The target was a P-II family nitrogen regulator from Clostridia, with the sequence: MQLVIMIIHDSDHMNSILVKMMEAGIKGGSLIDCEGALQAIGRASSDPPPVFGSLREYLNPESAAKNKLLLCAMEDEKVAVAKQIANEVTGGLSKPNTGVMFCLPLLSHEGLK

The starting antibody Fv, numbered sequentially along its heavy (H:) and light (L:) chains, was: VH: QVQLVQSGGGLVKPGGSLRLSCAASGFDLGDEYMSWIRQAPGKGLEWVSDISAGTGSTEYADFVKGRLTISRDNVKNSMYLHMNSLRVEDTAVYYCARGYLFYAVWGQGTLVTVSA VL: EIVMTQSPGTLSLSPGETATLSCRASQMIFNTSIAWYQQRRGQAPRLLIYGASNRFTDTPDRFRGSGSGTDFILTISRLEPEDFAVYYCQYSRISGVTFGQGTKLEIK

All structures and binding effects described here were predicted by computation, and none was measured.

The first mutant carried H:Y33F/H:A53F. H:Y33 had rested against E23 and A24 of the target, whose residues are written without a prefix, while H:A53 shared a main-chain hydrogen bond with E23. Predicted binding was sharply down against the starting design. No reliable complex emerged, so the lost hydroxyl and the added bulk could not be distinguished as causes.

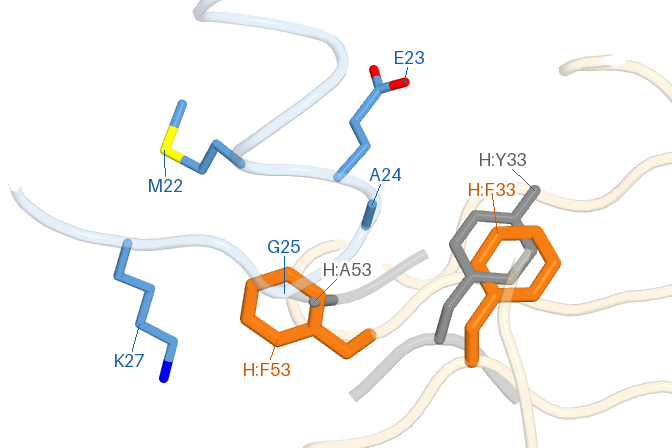
H:Y33F/H:A53F near target residues E23, A24 and K27, with old side chains in gray, new ones in orange and target residues in blue. Only one of the repeated predictions is pictured each time, with dashes for its possible hydrogen bonds; the text follows the consensus of the predictions, so the two can differ.

L:S92T altered a serine that only grazed Q84 and E88. The change pushed predicted binding steeply downward. The mutant could not be placed on the target with confidence, leaving the cost of one added methyl group unexplained.

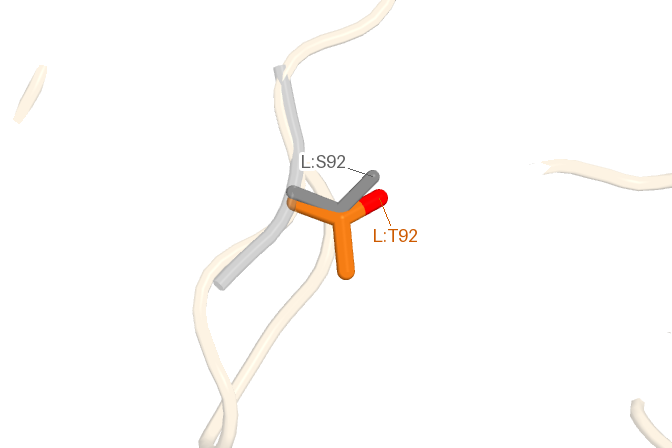
The site of L:S92T in close-up.

L:F30Y added a hydroxyl to a CDR-L1 ring lying against N87 and G92. It made essentially no difference to predicted complex formation, and the starting design remained the current lead. The tyrosine contacted Q84, N87 and E88 and hydrogen-bonded to the N87 backbone, apparently an even trade for the G92 contact.

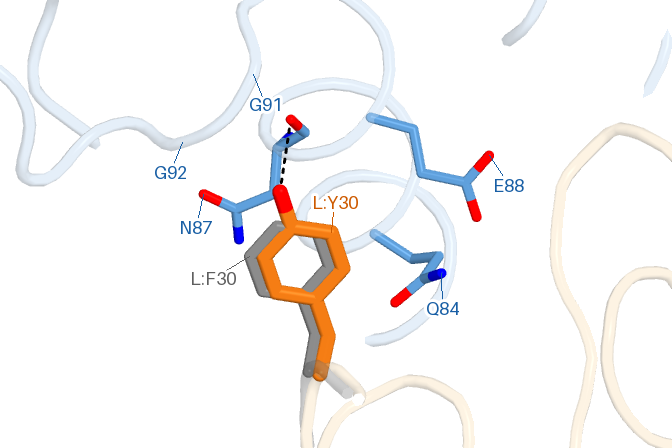
L:F30Y with Q84, N87, E88 and G92.

H:Y33N/H:Y100W/L:Y50F replaced three tyrosines: H:Y33 beside E23 and A24, H:Y100 on A24, V81 and I85, and the framework residue L:Y50 on E77 and A80. With these in place, modelled binding fell markedly. No dependable pose was found; tryptophan may have fitted the hydrophobic patch poorly, but its effect was not isolated.

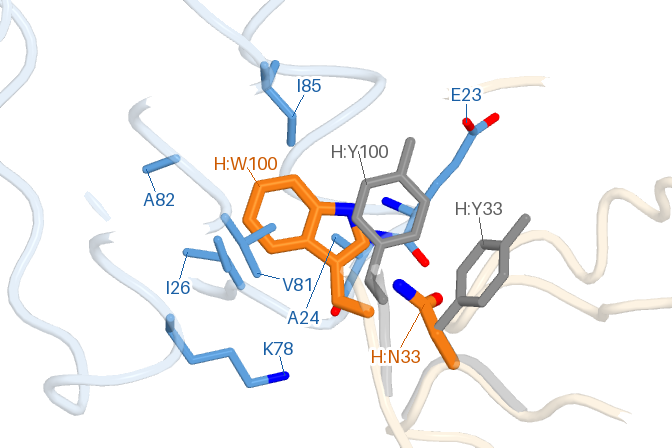
H:Y33N/H:Y100W superimposed on the earlier pose, near E23, A24, V81 and I85.

H:G54Y/H:L101A changed a CDR-H2 glycine with no lasting target contact and a CDR-H3 leucine that touched V81 and Q84. Predicted binding was up, and this mutant became the current lead. H:Y54 lay against M22 and K27, whereas H:A101 only brushed Q84. H:T55 and H:S57 gained hydrogen bonds to E23, while H:D31 lost its salt bridge to K27. The new aromatic surface plausibly outweighed the losses, although neither change was tested alone.

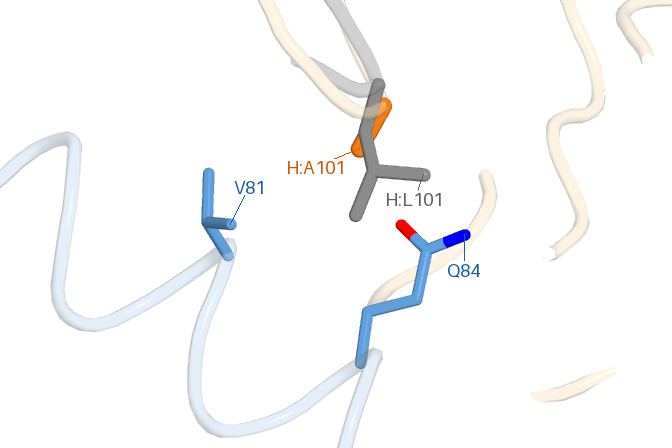
H:L101A with V81 and Q84.

L:T32Y enlarged a threonine that sat against K83 and Q84 and hydrogen-bonded to N87. This drove expected binding downward. The tyrosine kept those interactions and added packing against N87, but L:F30 lost G92, suggesting that the larger ring disturbed its own loop.

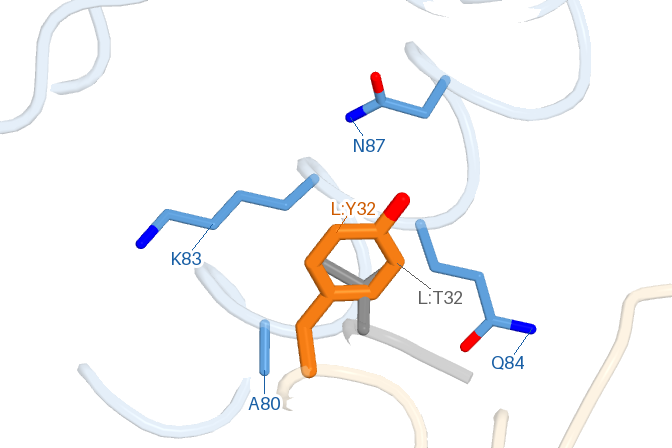
L:T32Y among A80, K83, Q84 and N87.

H:S52D/H:Y54R/L:I94Y replaced the serine against E23, the tyrosine on M22 and K27, and an isoleucine that contacted K20 and E88 and bonded to E88 through its backbone. The predicted consequence for complex formation was a large loss. No trustworthy pose was obtained, though aspartate near E23 and arginine near K27 could each have met charge repulsion.

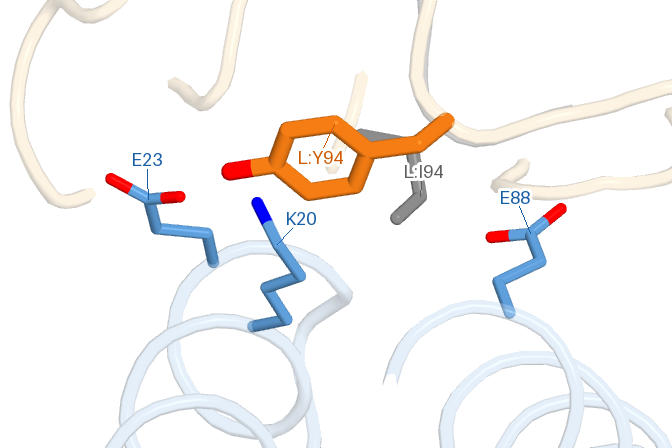
L:I94Y superimposed on the earlier pose, near K20, E23 and E88.

H:S52M/H:Y54R/H:Y100D altered the same CDR-H2 contacts with E23, M22 and K27, along with the tyrosine covering A24, V81 and I85. With these changes, computed binding dropped severely. The binding geometry was again uncertain, but a carboxylate facing a hydrophobic patch was one likely liability.

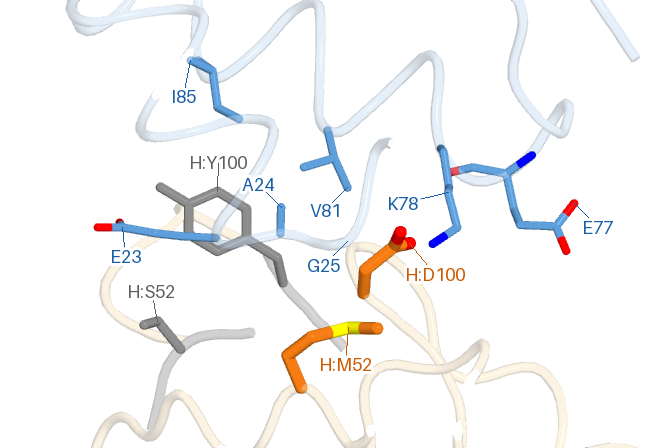
H:S52M/H:Y100D with E23, A24, V81 and I85.

H:Y33H/L:S92T/L:I94L changed the tyrosine on A24, a serine that now hydrogen-bonded to Q84 through both backbone and side chain, and the isoleucine on K20 and E88. Predicted binding was up against the current lead, and all three changes were carried forward. H:H33 retained A24, L:T92 kept the backbone bond, and L:L94 reached V89 while giving up its bond to E88. Elsewhere, H:Y54 gained G25 and L:S33 bonded to E88, although the H:T55 and H:S57 bonds to E23 disappeared. Broader packing may have helped, but no single change could be credited. Notably, L:S92T, damaging alone in the starting design, was accommodated in this setting.

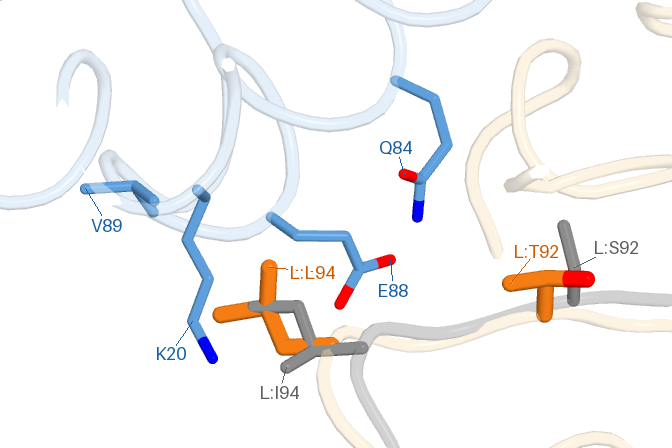
L:S92T/L:I94L with K20, Q84, E88 and V89.

L:F30Y recurred, with the phenylalanine now touching N87, E88, G91 and G92. This time it pushed modelled binding downward. The tyrosine hydrogen-bonded to the backbones of N87, G91 and G92, but the bonds from L:T32 to N87 and L:S33 to E88 were lost. On both backgrounds, the hydroxyl appeared to rearrange contacts without net benefit.

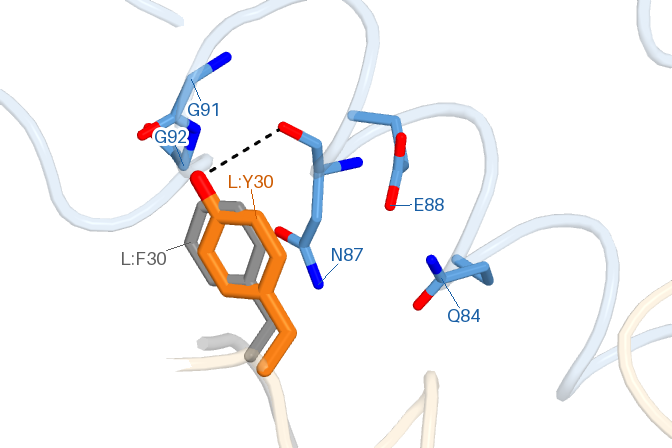
L:F30Y beside N87, E88, G91 and G92.

H:H33K/H:S52H/L:T32Y replaced the histidine on A24, the serine on E23, and the threonine engaging K83, Q84 and N87. The result was a large predicted loss in complex formation. H:K33 left A24 and scarcely reached E23, H:H52 stayed against E23, and L:Y32 added A80. H:Y54 lost G25 and H:F102 lost V81, so the new side chains may together have unseated the heavy-chain loops.

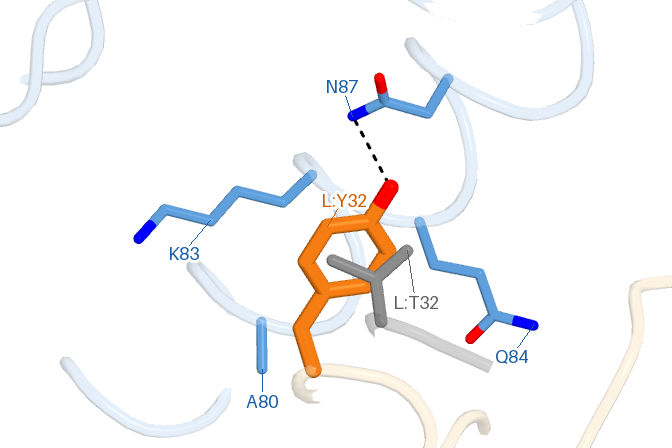
L:T32Y with A80, K83, Q84 and N87.

L:S33K put a positive charge where serine had hydrogen-bonded to E88. With lysine in place, predicted binding fell steeply. It formed a salt bridge with E88 and leaned on Q84, yet H:Y54 lost G25 and H:F102 lost E77. Accommodating the long side chain probably cost more than the charge pairing returned.

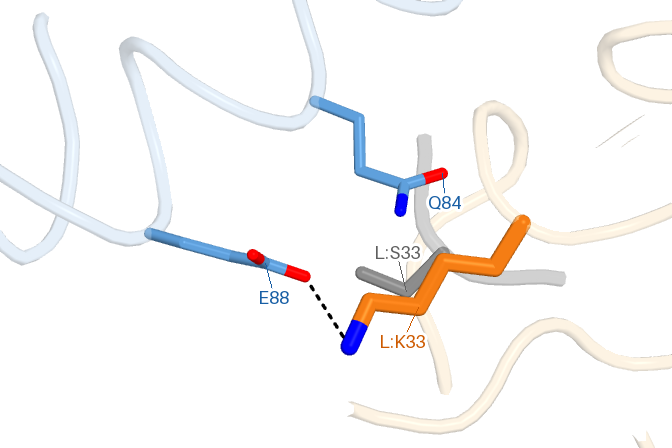
L:S33K with Q84 and E88.

H:Y100I exchanged the ring spanning A24, V81 and I85 for a shorter, branched side chain. Computed binding was down relative to the current lead. Isoleucine touched only V81, suggesting that hydrophobicity was insufficient without the reach and shape of tyrosine.

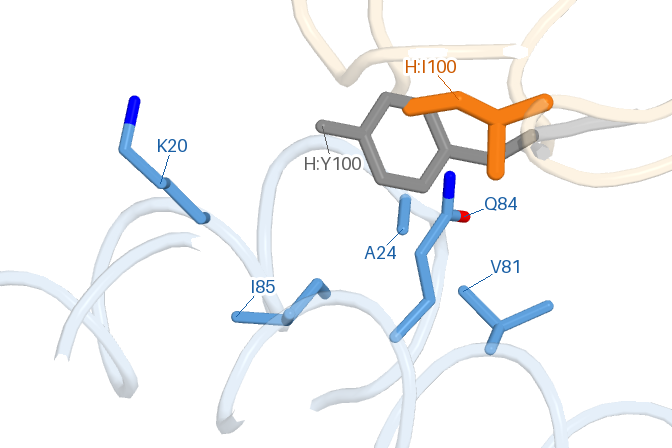
H:Y100I with A24, V81 and I85.

H:D31Q/L:Y50F changed an aspartate in marginal contact with G25 and the tyrosine resting on A80. Together they moved expected binding downward. Both replacements kept those contacts, while H:A101 lost Q84 and L:L94 lost V89. The contacts at the changed sites did not explain the decline.

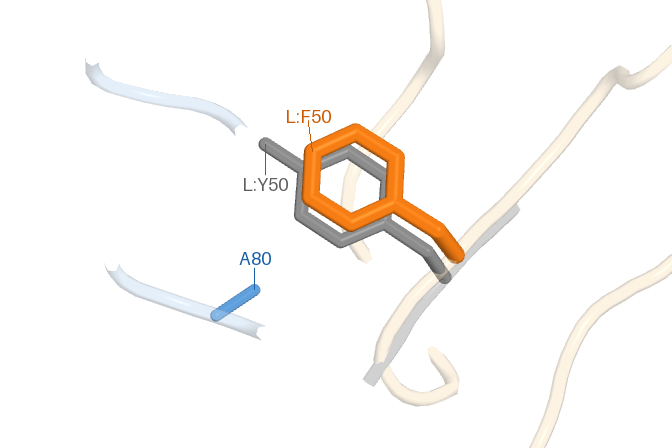
L:Y50F beside A80.

L:S33G removed the side chain of the serine bonded to E88. The predicted consequence for complex formation was a gain, and the change was retained. The glycine backbone hydrogen-bonded to Q84, as now did L:T32 and L:Y91. L:Y50 regained E77, although H:F102 lost A80 and H:A101 lost Q84. Taken with the lysine result, this suggested that minimal bulk let the light chain settle around Q84.

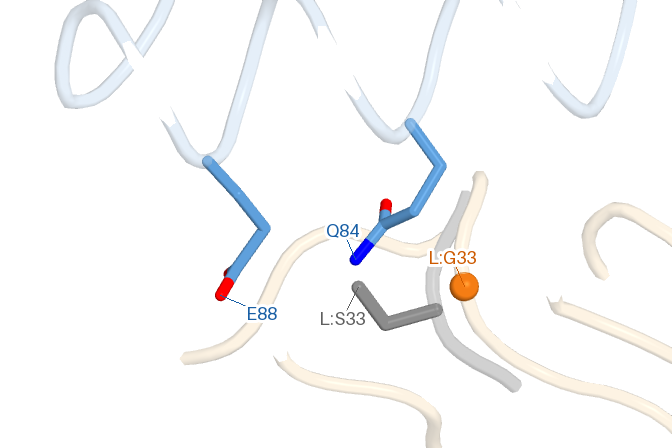
L:S33G with Q84 and E88.

The best design overall therefore carried H:Y33H/H:G54Y/H:L101A/L:S33G/L:S92T/L:I94L. It had a confidently modelled interface and was predicted to bind far better than the starting design. Its sequence was: VH: QVQLVQSGGGLVKPGGSLRLSCAASGFDLGDEHMSWIRQAPGKGLEWVSDISAYTGSTEYADFVKGRLTISRDNVKNSMYLHMNSLRVEDTAVYYCARGYAFYAVWGQGTLVTVSA VL: EIVMTQSPGTLSLSPGETATLSCRASQMIFNTGIAWYQQRRGQAPRLLIYGASNRFTDTPDRFRGSGSGTDFILTISRLEPEDFAVYYCQYTRLSGVTFGQGTKLEIK

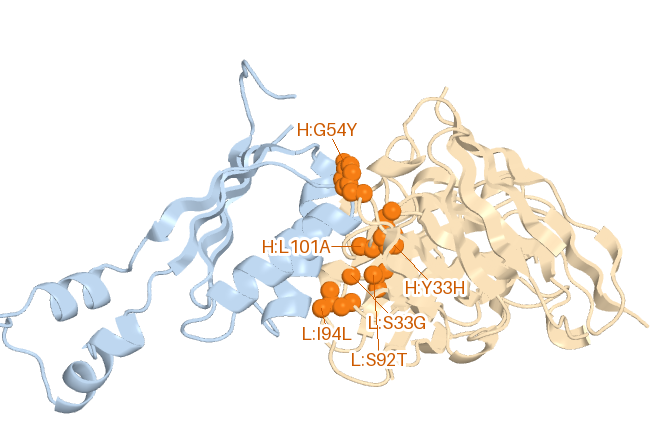
The whole final complex, with the target in pale blue, the binder in pale orange and side chains differing from the start as orange spheres.

Overall, the predictions favored aromatic contacts around a closely fitted polar center. Tyrosine at H:100 spanned A24, V81 and I85, with H:F102 alongside on E77 and V81. Tyrosine at H:54 covered M22, G25 and K27, and phenylalanine at L:30 met N87, E88, G91 and G92. At the center, Q84 was best served by glycine at L:33 and compact threonine at L:32, with further hydrogen bonds from L:Y91 and the L:T92 backbone. The favored design also kept the H:E32 salt bridge to K78 and small residues at H:52 and H:53 against E23. Leucine at L:94 reached K20, E88 and V89, although it, like H:H33, H:Y54, H:A101 and L:T92, was supported only in combination.

The predictions disfavored bulk at L:32 and L:33, a shorter side chain at H:100 and, on the improved background, a hydroxyl on L:F30. Combinations that enlarged H:52 or H:53, or introduced charge at H:33, H:52, H:54 or H:100, also fared poorly. A new hydrogen bond or salt bridge was not in itself enough to improve predicted binding when it displaced existing contacts.